The target is protease production enhancer protein, and its sequence is: MTGQTILIADDHPLFRSALKQAIGGMSTPYAVVEAGDFESAQQAARDNPEAELLLLDLAMPGVSGLSGLITLRSEFSSLPIVVISGSDDDDTIRRSLALGASGFISKSVGIDELRNGIRKVLAGEVYTPENYGGGEESDPDIADMLQRLQTLTPQQSRVLRMLCEGLLNKQIAYELGVSEATVKAHVSAILLKLNVDSRTQAVIQLGKVNMAMVA

Its binding site is mostly helical, with nonpolar patches bordered by arginines, acidic side chains and exposed loop backbone. The starting design is a 63-residue minibinder of two helices joined by a loop: SPDEEADAKLEDFIEVARLLTAALIESPGFSEADPRDKKMLRFVEELYVALRAPLAAARRRRQ

The predicted pose of the binder on its target:
Amino acid sequence: MTGQTILIADDHPLFRSALKQAIGGMSTPYAVVEAGDFESAQQAARDNPEAELLLLDLAMPGVSGLSGLITLRSEFSSLPIVVISGSDDDDTIRRSLALGASGFISKSVGIDELRNGIRKVLAGEVYTPENYGGGEESDPDIADMLQRLQTLTPQQSRVLRMLCEGLLNKQIAYELGVSEATVKAHVSAILLKLNVDSRTQAVIQLGKVNMAMVA
Amino acid sequence: SPDEEADAKLEDFIEVARLLTAALIESPGFSEADPRDKKMLRFVEELYVALRAPLAAARRRRQ
């Protein structure tokens, strides 16, 4: 028997009931698997690899901002995710879609609009609210960071990634087939190239703190 | 090829942004109510977004 499953990750039982009602009104009978926090949502996705859709609340225990979407998209790359959120400003919608969400549905819409959005995504479309303007703002700090990142060599980008993964200089040296002194030289060059402002340095230093705690 | 090296570099940067986001949220004392933590989270999220756009565009040009 083919299981057709939709996952719901939301920590509000009343809203989960509204989502189940929207799904229950569709012509295809979907089994619904619910999760009330982020860890349970991850487990539900692991336990249901054939799930056709995940309806994801941005605000659940275990996540902040868009971290839940980033993590789930990375772990379950073939699972369509529709973000359901009470924070439906254009910026939140834009960021959700850019992070790979297949749709965004405001918690303020009625059952018919919930169903319509879910149906469109199951049909392979990307769904956004009708009032979504699509605006973008340029951040000079981001543009400068992108420019600086482009100055890294391919080996330097690989070293940067391994640092953020928490590898020690010895482990990086082994992986690349070079000396620890060579790795330290790459790290110094990377830090020089990426020094754009204190906010950018704080982000890089946070990665170094995590690496040091693994040591 | 130069195109594959450029793509691999962008993929490394995208993964870096993802790892920094996760590390930030898991760090002791992180709070979205703290304005500095919120700004840092927003910066790493926007960096992630900005890195994905060039990779997607490069892949479309090769199709």

All structures and effects described here come from prediction, not measurement, and real binding may differ. Each trial makes substitutions in the baseline, the best design up to that point.

The first trial, L20F, enlarges a leucine in the binder's first helix that rests against the target's Cys164 and Val203. In terms of predicted binding, it is a step backward from the baseline. The variant has no reliably modelled position on the target, so its contacts are unknown. A rigid ring may fit poorly in the space that leucine fills.

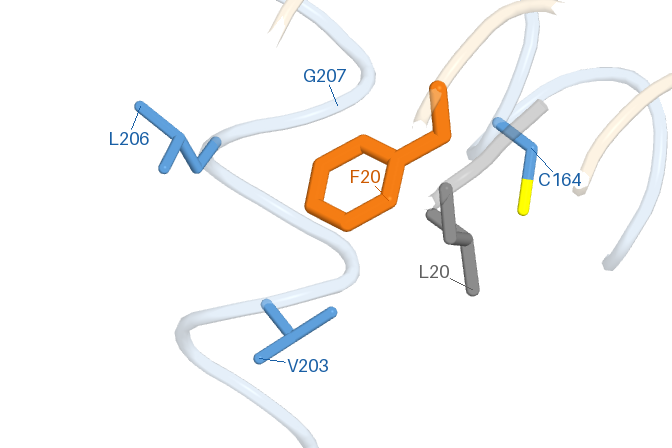
L20F beside target Cys164, Val203 and Leu206, with the old side chain in gray, the new one in orange and target residues in blue. Dashes in these pictures mark polar contacts in a single prediction; only those that persist from model to model count as bonds in the text.

Consider next F43E, in the second helix, where the binder's Phe43 lies against target Asp141, Ile142, Met145 and Arg199. It is predicted to hurt binding, and no dependable arrangement of the complex emerges. Glutamate probably gives up nonpolar packing while bringing a negative charge close to Asp141.

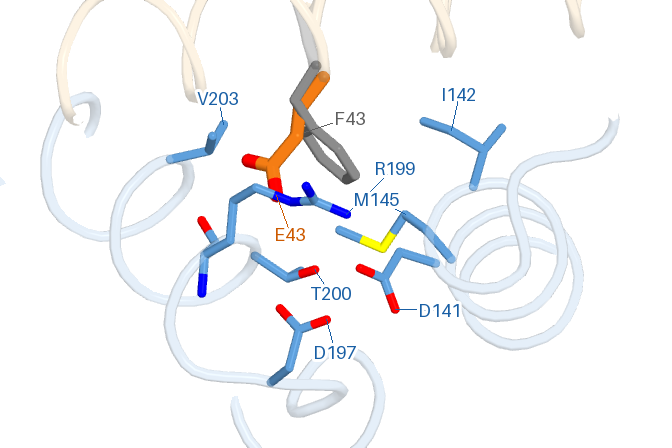
F43E overlaid on the baseline pose, near target Asp141, Ile142, Met145 and Arg199.

L24D and S27M are tried together. The binder's Leu24 touches target Leu206, while Ser27, in the loop, has no lasting partner. With both substitutions, the complex is expected to form less readily, and its geometry becomes uncertain. A carboxylate beside a leucine is a plausible liability, but the two effects cannot be separated.

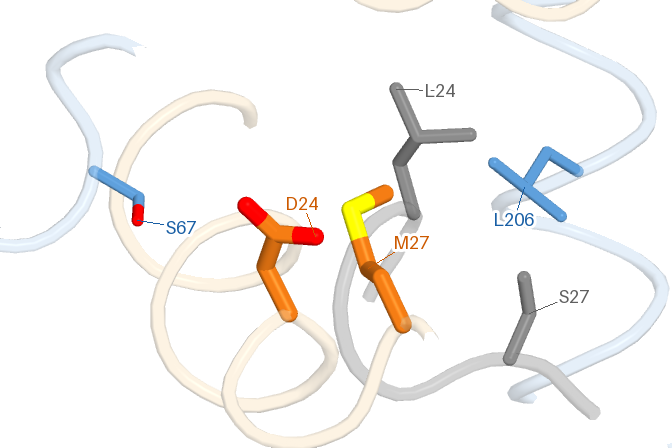
L24D and S27M overlaid on the baseline pose, with target Ser67 and Leu206.

Another pair, E15D and L24W, shortens the binder glutamate lying along target Arg161 and enlarges the leucine that meets target Leu206. The variant is predicted to reduce affinity, and it cannot be placed with confidence. Aspartate may reach too short a distance, or tryptophan may be too large.

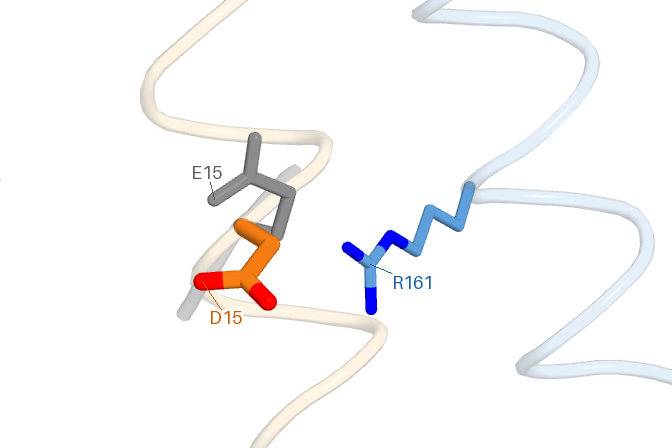
E15D overlaid on the baseline pose, beside target Arg161.

The binder's Asp12 hydrogen-bonds to target Ser157 and forms a salt bridge with Arg161. D12L, placed in the baseline, shifts predicted binding unfavorably and leaves the binding mode unresolved. Leucine is similar in shape to aspartate but can make neither polar interaction, which likely accounts for the loss.

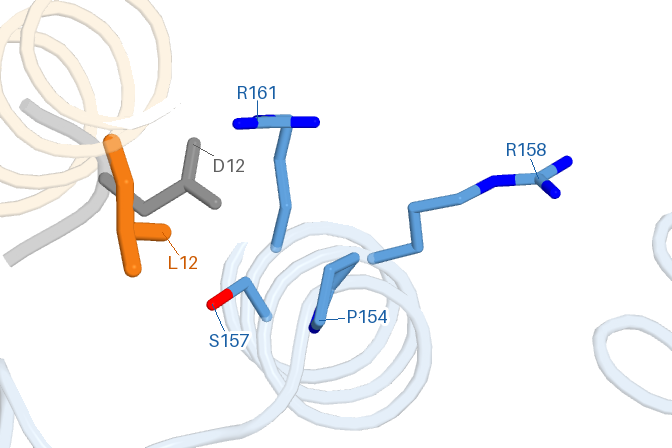
D12L among target Pro154, Ser157, Arg158 and Arg161.

A23N and L47Q each introduce an amide. The binder's Ala23 only grazes target Asn210, whereas Leu47 sits against Met145 and Leu146. For modelled binding, the pair is a setback, with no trustworthy docked structure. Burying glutamine against nonpolar residues would be costly, although Asn23 may share the responsibility.

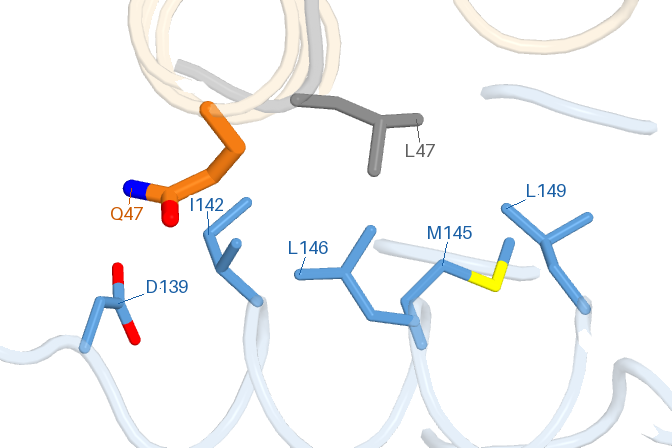
L47Q overlaid on the baseline pose, near target Met145, Leu146 and Leu149.

The next trial, M40A, trims a binder methionine that brushes target Ala202, Val203 and Leu206. Predicted binding is essentially unchanged, and the baseline stays. Alanine keeps a faint contact with Leu206, and the binder's Arg42 gains a salt bridge to target Glu137. The long methionine side chain appears to contribute little.

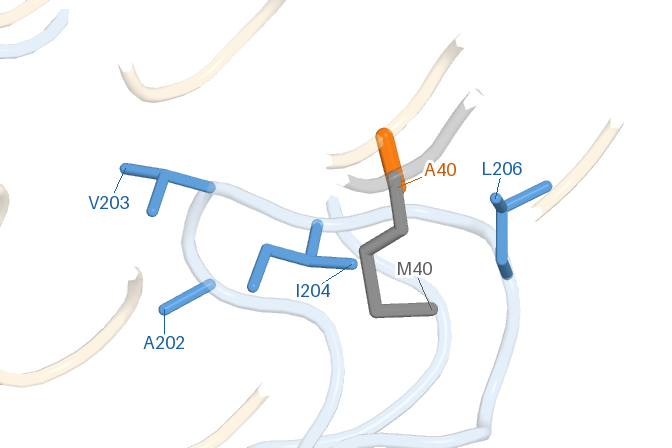
M40A beside target Ala202, Val203 and Leu206.

The binder's Glu45 hydrogen-bonds to the backbone of target Leu66 and pairs with Arg95. If it undergoes E45Y, the complex is expected to form about as readily, so the substitution is not kept. Tyrosine finds no stable partner, and the binder shifts: its Glu32 and Leu41 leave target Ser64, while its Ile25 reaches target Ile70. The new packing may offset the losses, though the contacts do not clearly explain the tie.

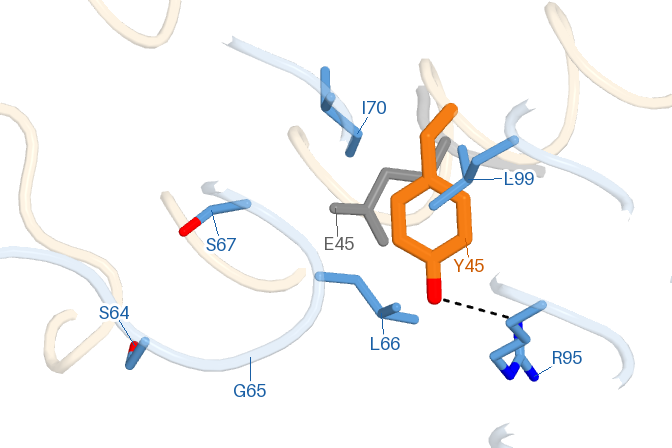
E45Y near target Ser64, Leu66, Ile70 and Arg95.

M40Y puts an aromatic ring in place of the methionine that skims target Ala202, Val203 and Leu206. This is an affinity-reducing change in the prediction, and the variant has no well-defined placement. Since alanine is tolerated here, the likely difficulty is too little room for a large, rigid side chain.

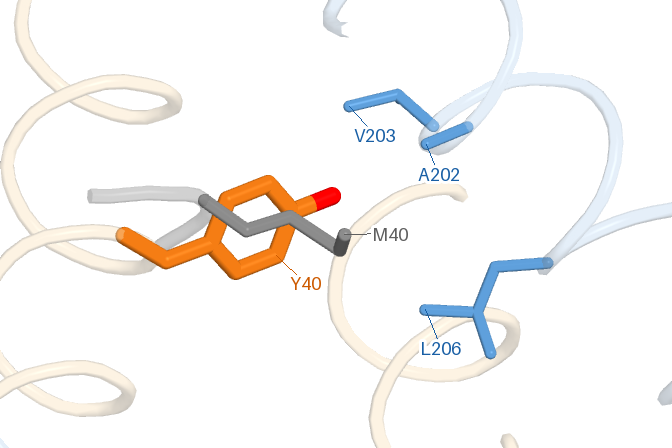
M40Y overlaid on the baseline pose, beside target Ala202, Val203 and Leu206.

The binder's Pro54, in the second helix, makes no consistent contact with the target. Introducing P54K shifts predicted binding strongly in the favorable direction, and this variant becomes the baseline. Lys54 lies against target Leu146, and the binder's Glu5 now meets target Pro154. Lysine's long hydrocarbon stem can cover a leucine while its charge stays in water. Removing proline also restores a backbone hydrogen-bond donor and probably steadies the helix, which may matter more than the added contact.

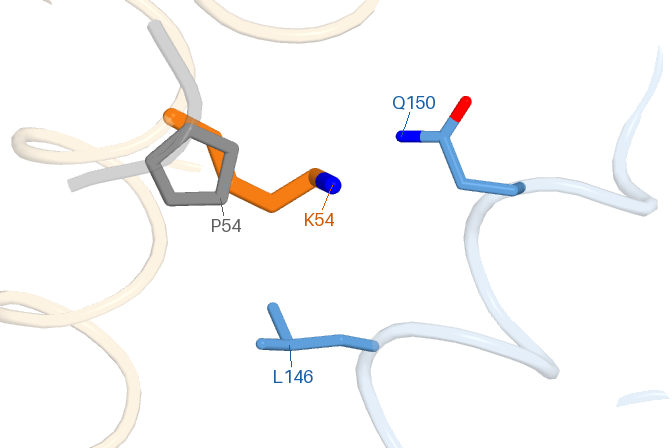
P54K beside target Leu146 and Gln150.

Y48W enlarges the binder ring that rests on target Ile70 and Leu99. In terms of predicted binding, it is neither a gain nor a loss, and Tyr48 is retained. Tryptophan contacts target Leu97 and Ala98 instead, and the binder moves, its Arg18 trading target Ile70 for Leu99. One set of nonpolar contacts seems to be exchanged for another of similar value.

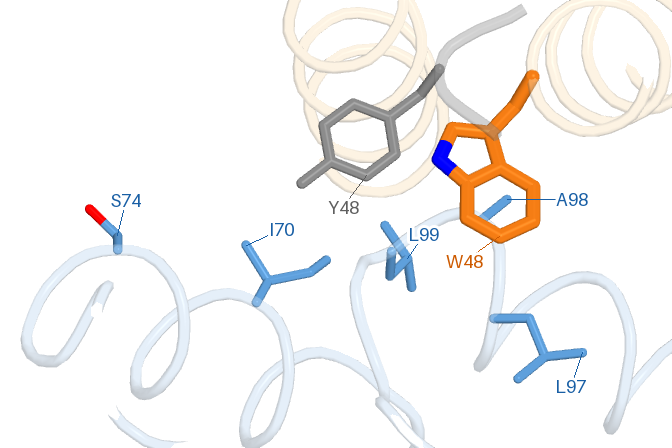
Y48W near target Ile70, Leu97, Ala98 and Leu99.

Now take L47Y, which replaces the binder leucine set against target Met145 and Leu146. It is predicted to hurt binding severely, and no convincing pose remains. Tyrosine adds both bulk and a hydroxyl group. Together with the earlier variant containing glutamine, this suggests a patch suited to a purely nonpolar side chain of moderate size.

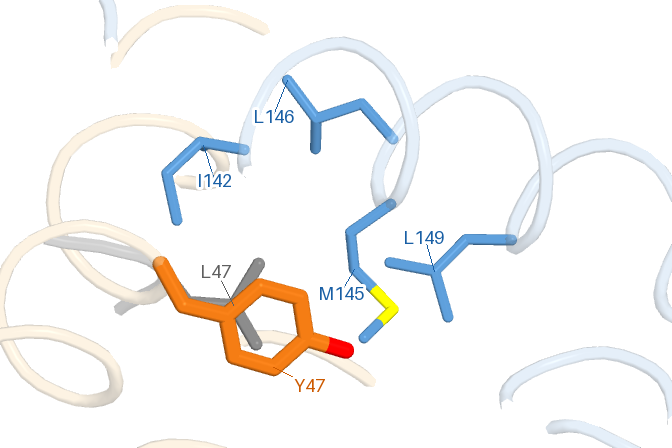
L47Y among target Ile142, Met145, Leu146 and Leu149.

The binder's Glu15 lies along target Arg161. With E15Y, the complex is expected to form far less readily. Tyrosine nevertheless keeps the Arg161 contact and adds packing and a hydrogen bond with target Glu165, so the contacts do not explain the result. Losing a well-placed negative charge near the arginine is one possibility, and it would be compatible with the earlier variant containing the shorter aspartate.

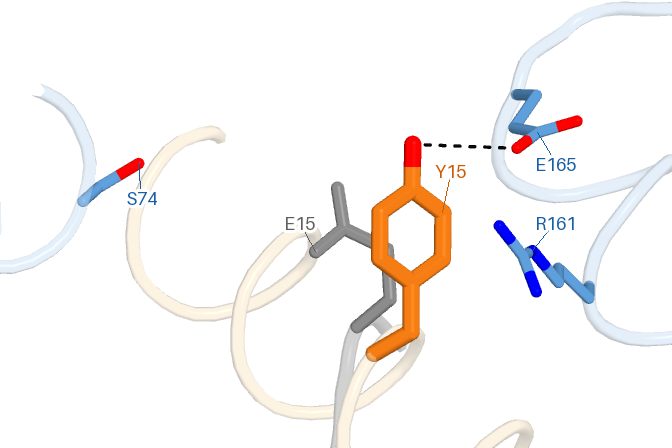
E15Y beside target Arg161 and Glu165.

V49I adds one carbon to a binder valine that touches target Ala98 and Leu99. The prediction makes it an affinity-enhancing change, and it joins P54K in the baseline. Isoleucine keeps both partners and also reaches target Arg95. It probably fills a small gap while preserving valine's branched, nonpolar character.

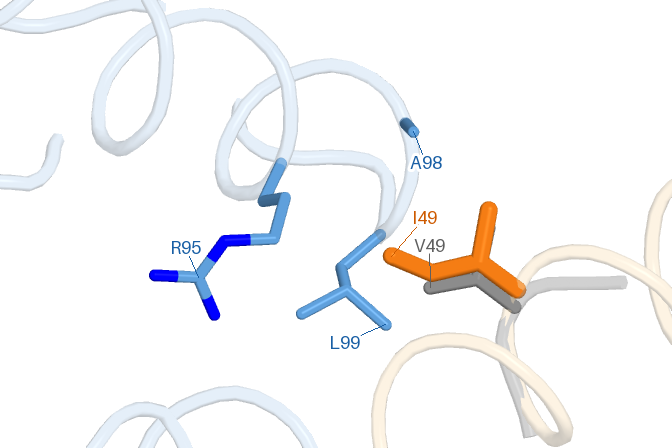
V49I beside target Arg95, Ala98 and Leu99.

S27T and F43I come as a pair. The binder's Ser27 still lacks a regular partner, and Phe43 covers target Asp141, Ile142 and Met145. Placed in the baseline, they shift predicted binding sharply for the worse. Thr27 just grazes target Val203, while Ile43 retains only Ile142, and a new salt bridge from binder Lys39 to Asp141 does not make up the difference. Loss of the ring's broad coverage is a likely cause, consistent with F43E, although this trial does not isolate it.

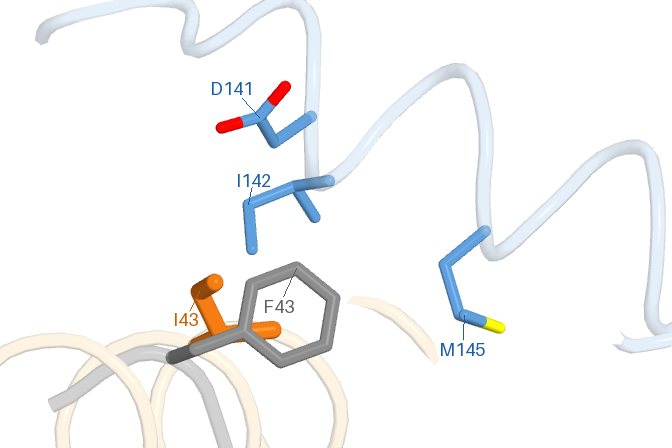
F43I beside target Asp141, Ile142 and Met145.

F13Q and L24F both alter the first helix. The binder's Phe13 lies against target Leu149, Leu152 and Ser157, while Leu24 has no persistent contact in the current baseline. For predicted binding the pair is an improvement, and both are carried forward. Gln13 still touches Leu149 and hydrogen-bonds to its backbone and to Ser157, which loses its hydrogen bond to binder Asp12. Phe24 settles against target Val203. Elsewhere, binder Ser27 hydrogen-bonds to target Arg199, and binder Leu51 reaches Leu149. Glutamine may satisfy polar groups that a ring cannot, and phenylalanine may bridge a gap, but neither can be credited alone.

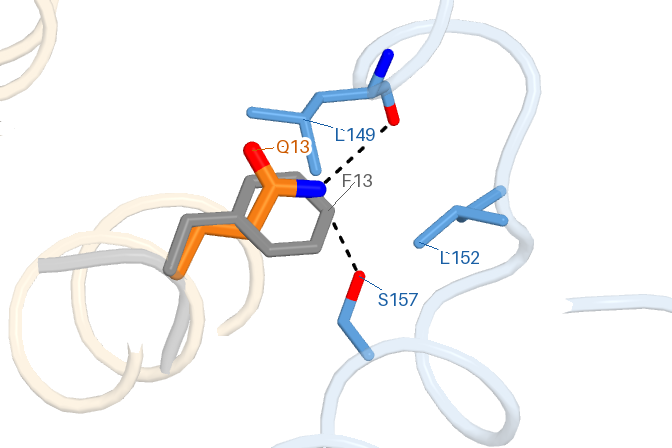
F13Q beside target Leu149, Leu152 and Ser157.

D37F and Y48I change the second helix, where the binder's Asp37 forms a salt bridge with target Arg199 and Tyr48 rests on Ile70 and Leu99. The combination is predicted to hurt binding greatly, and the binder's position becomes indeterminate. The broken charge pair, the missing aromatic ring or both could be responsible.

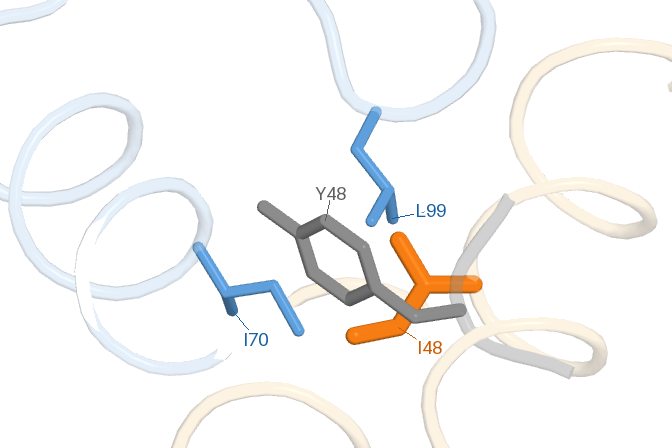
Y48I beside target Ile70 and Leu99.

The best design carries F13Q, L24F, V49I and P54K. It is predicted to bind far better than the starting design, with a confidently modelled interface, and its sequence is: SPDEEADAKLEDQIEVARLLTAAFIESPGFSEADPRDKKMLRFVEELYIALRAKLAAARRRRQ

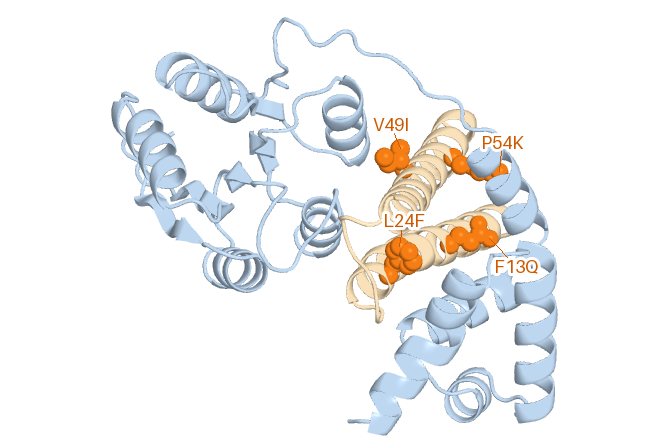
The final complex, with the target in pale blue, the binder in pale orange and the side chains that differ from the start as orange spheres.

For this target, the predictions favor closely fitted nonpolar side chains on both binder helices. These include leucine at position 20 against target Cys164, phenylalanine at 43 over Ile142 and Met145, leucine at 47 against Met145 and Leu146, and isoleucine at 49 against Ala98 and Leu99. Position 48 accepts either tyrosine or tryptophan, and lysine is much preferred to proline at 54.

Around this core, the predictions favor keeping the binder's Asp12 and Glu15 beside target Arg161 and, less certainly, Asp37 beside Arg199. Gln13 and Phe24 are supported as a pair, while Met40 and Glu45 appear replaceable. The changes to avoid are aromatic rings at binder positions 15, 20, 40 and 47, a charge at 43, and a nonpolar replacement for Asp12.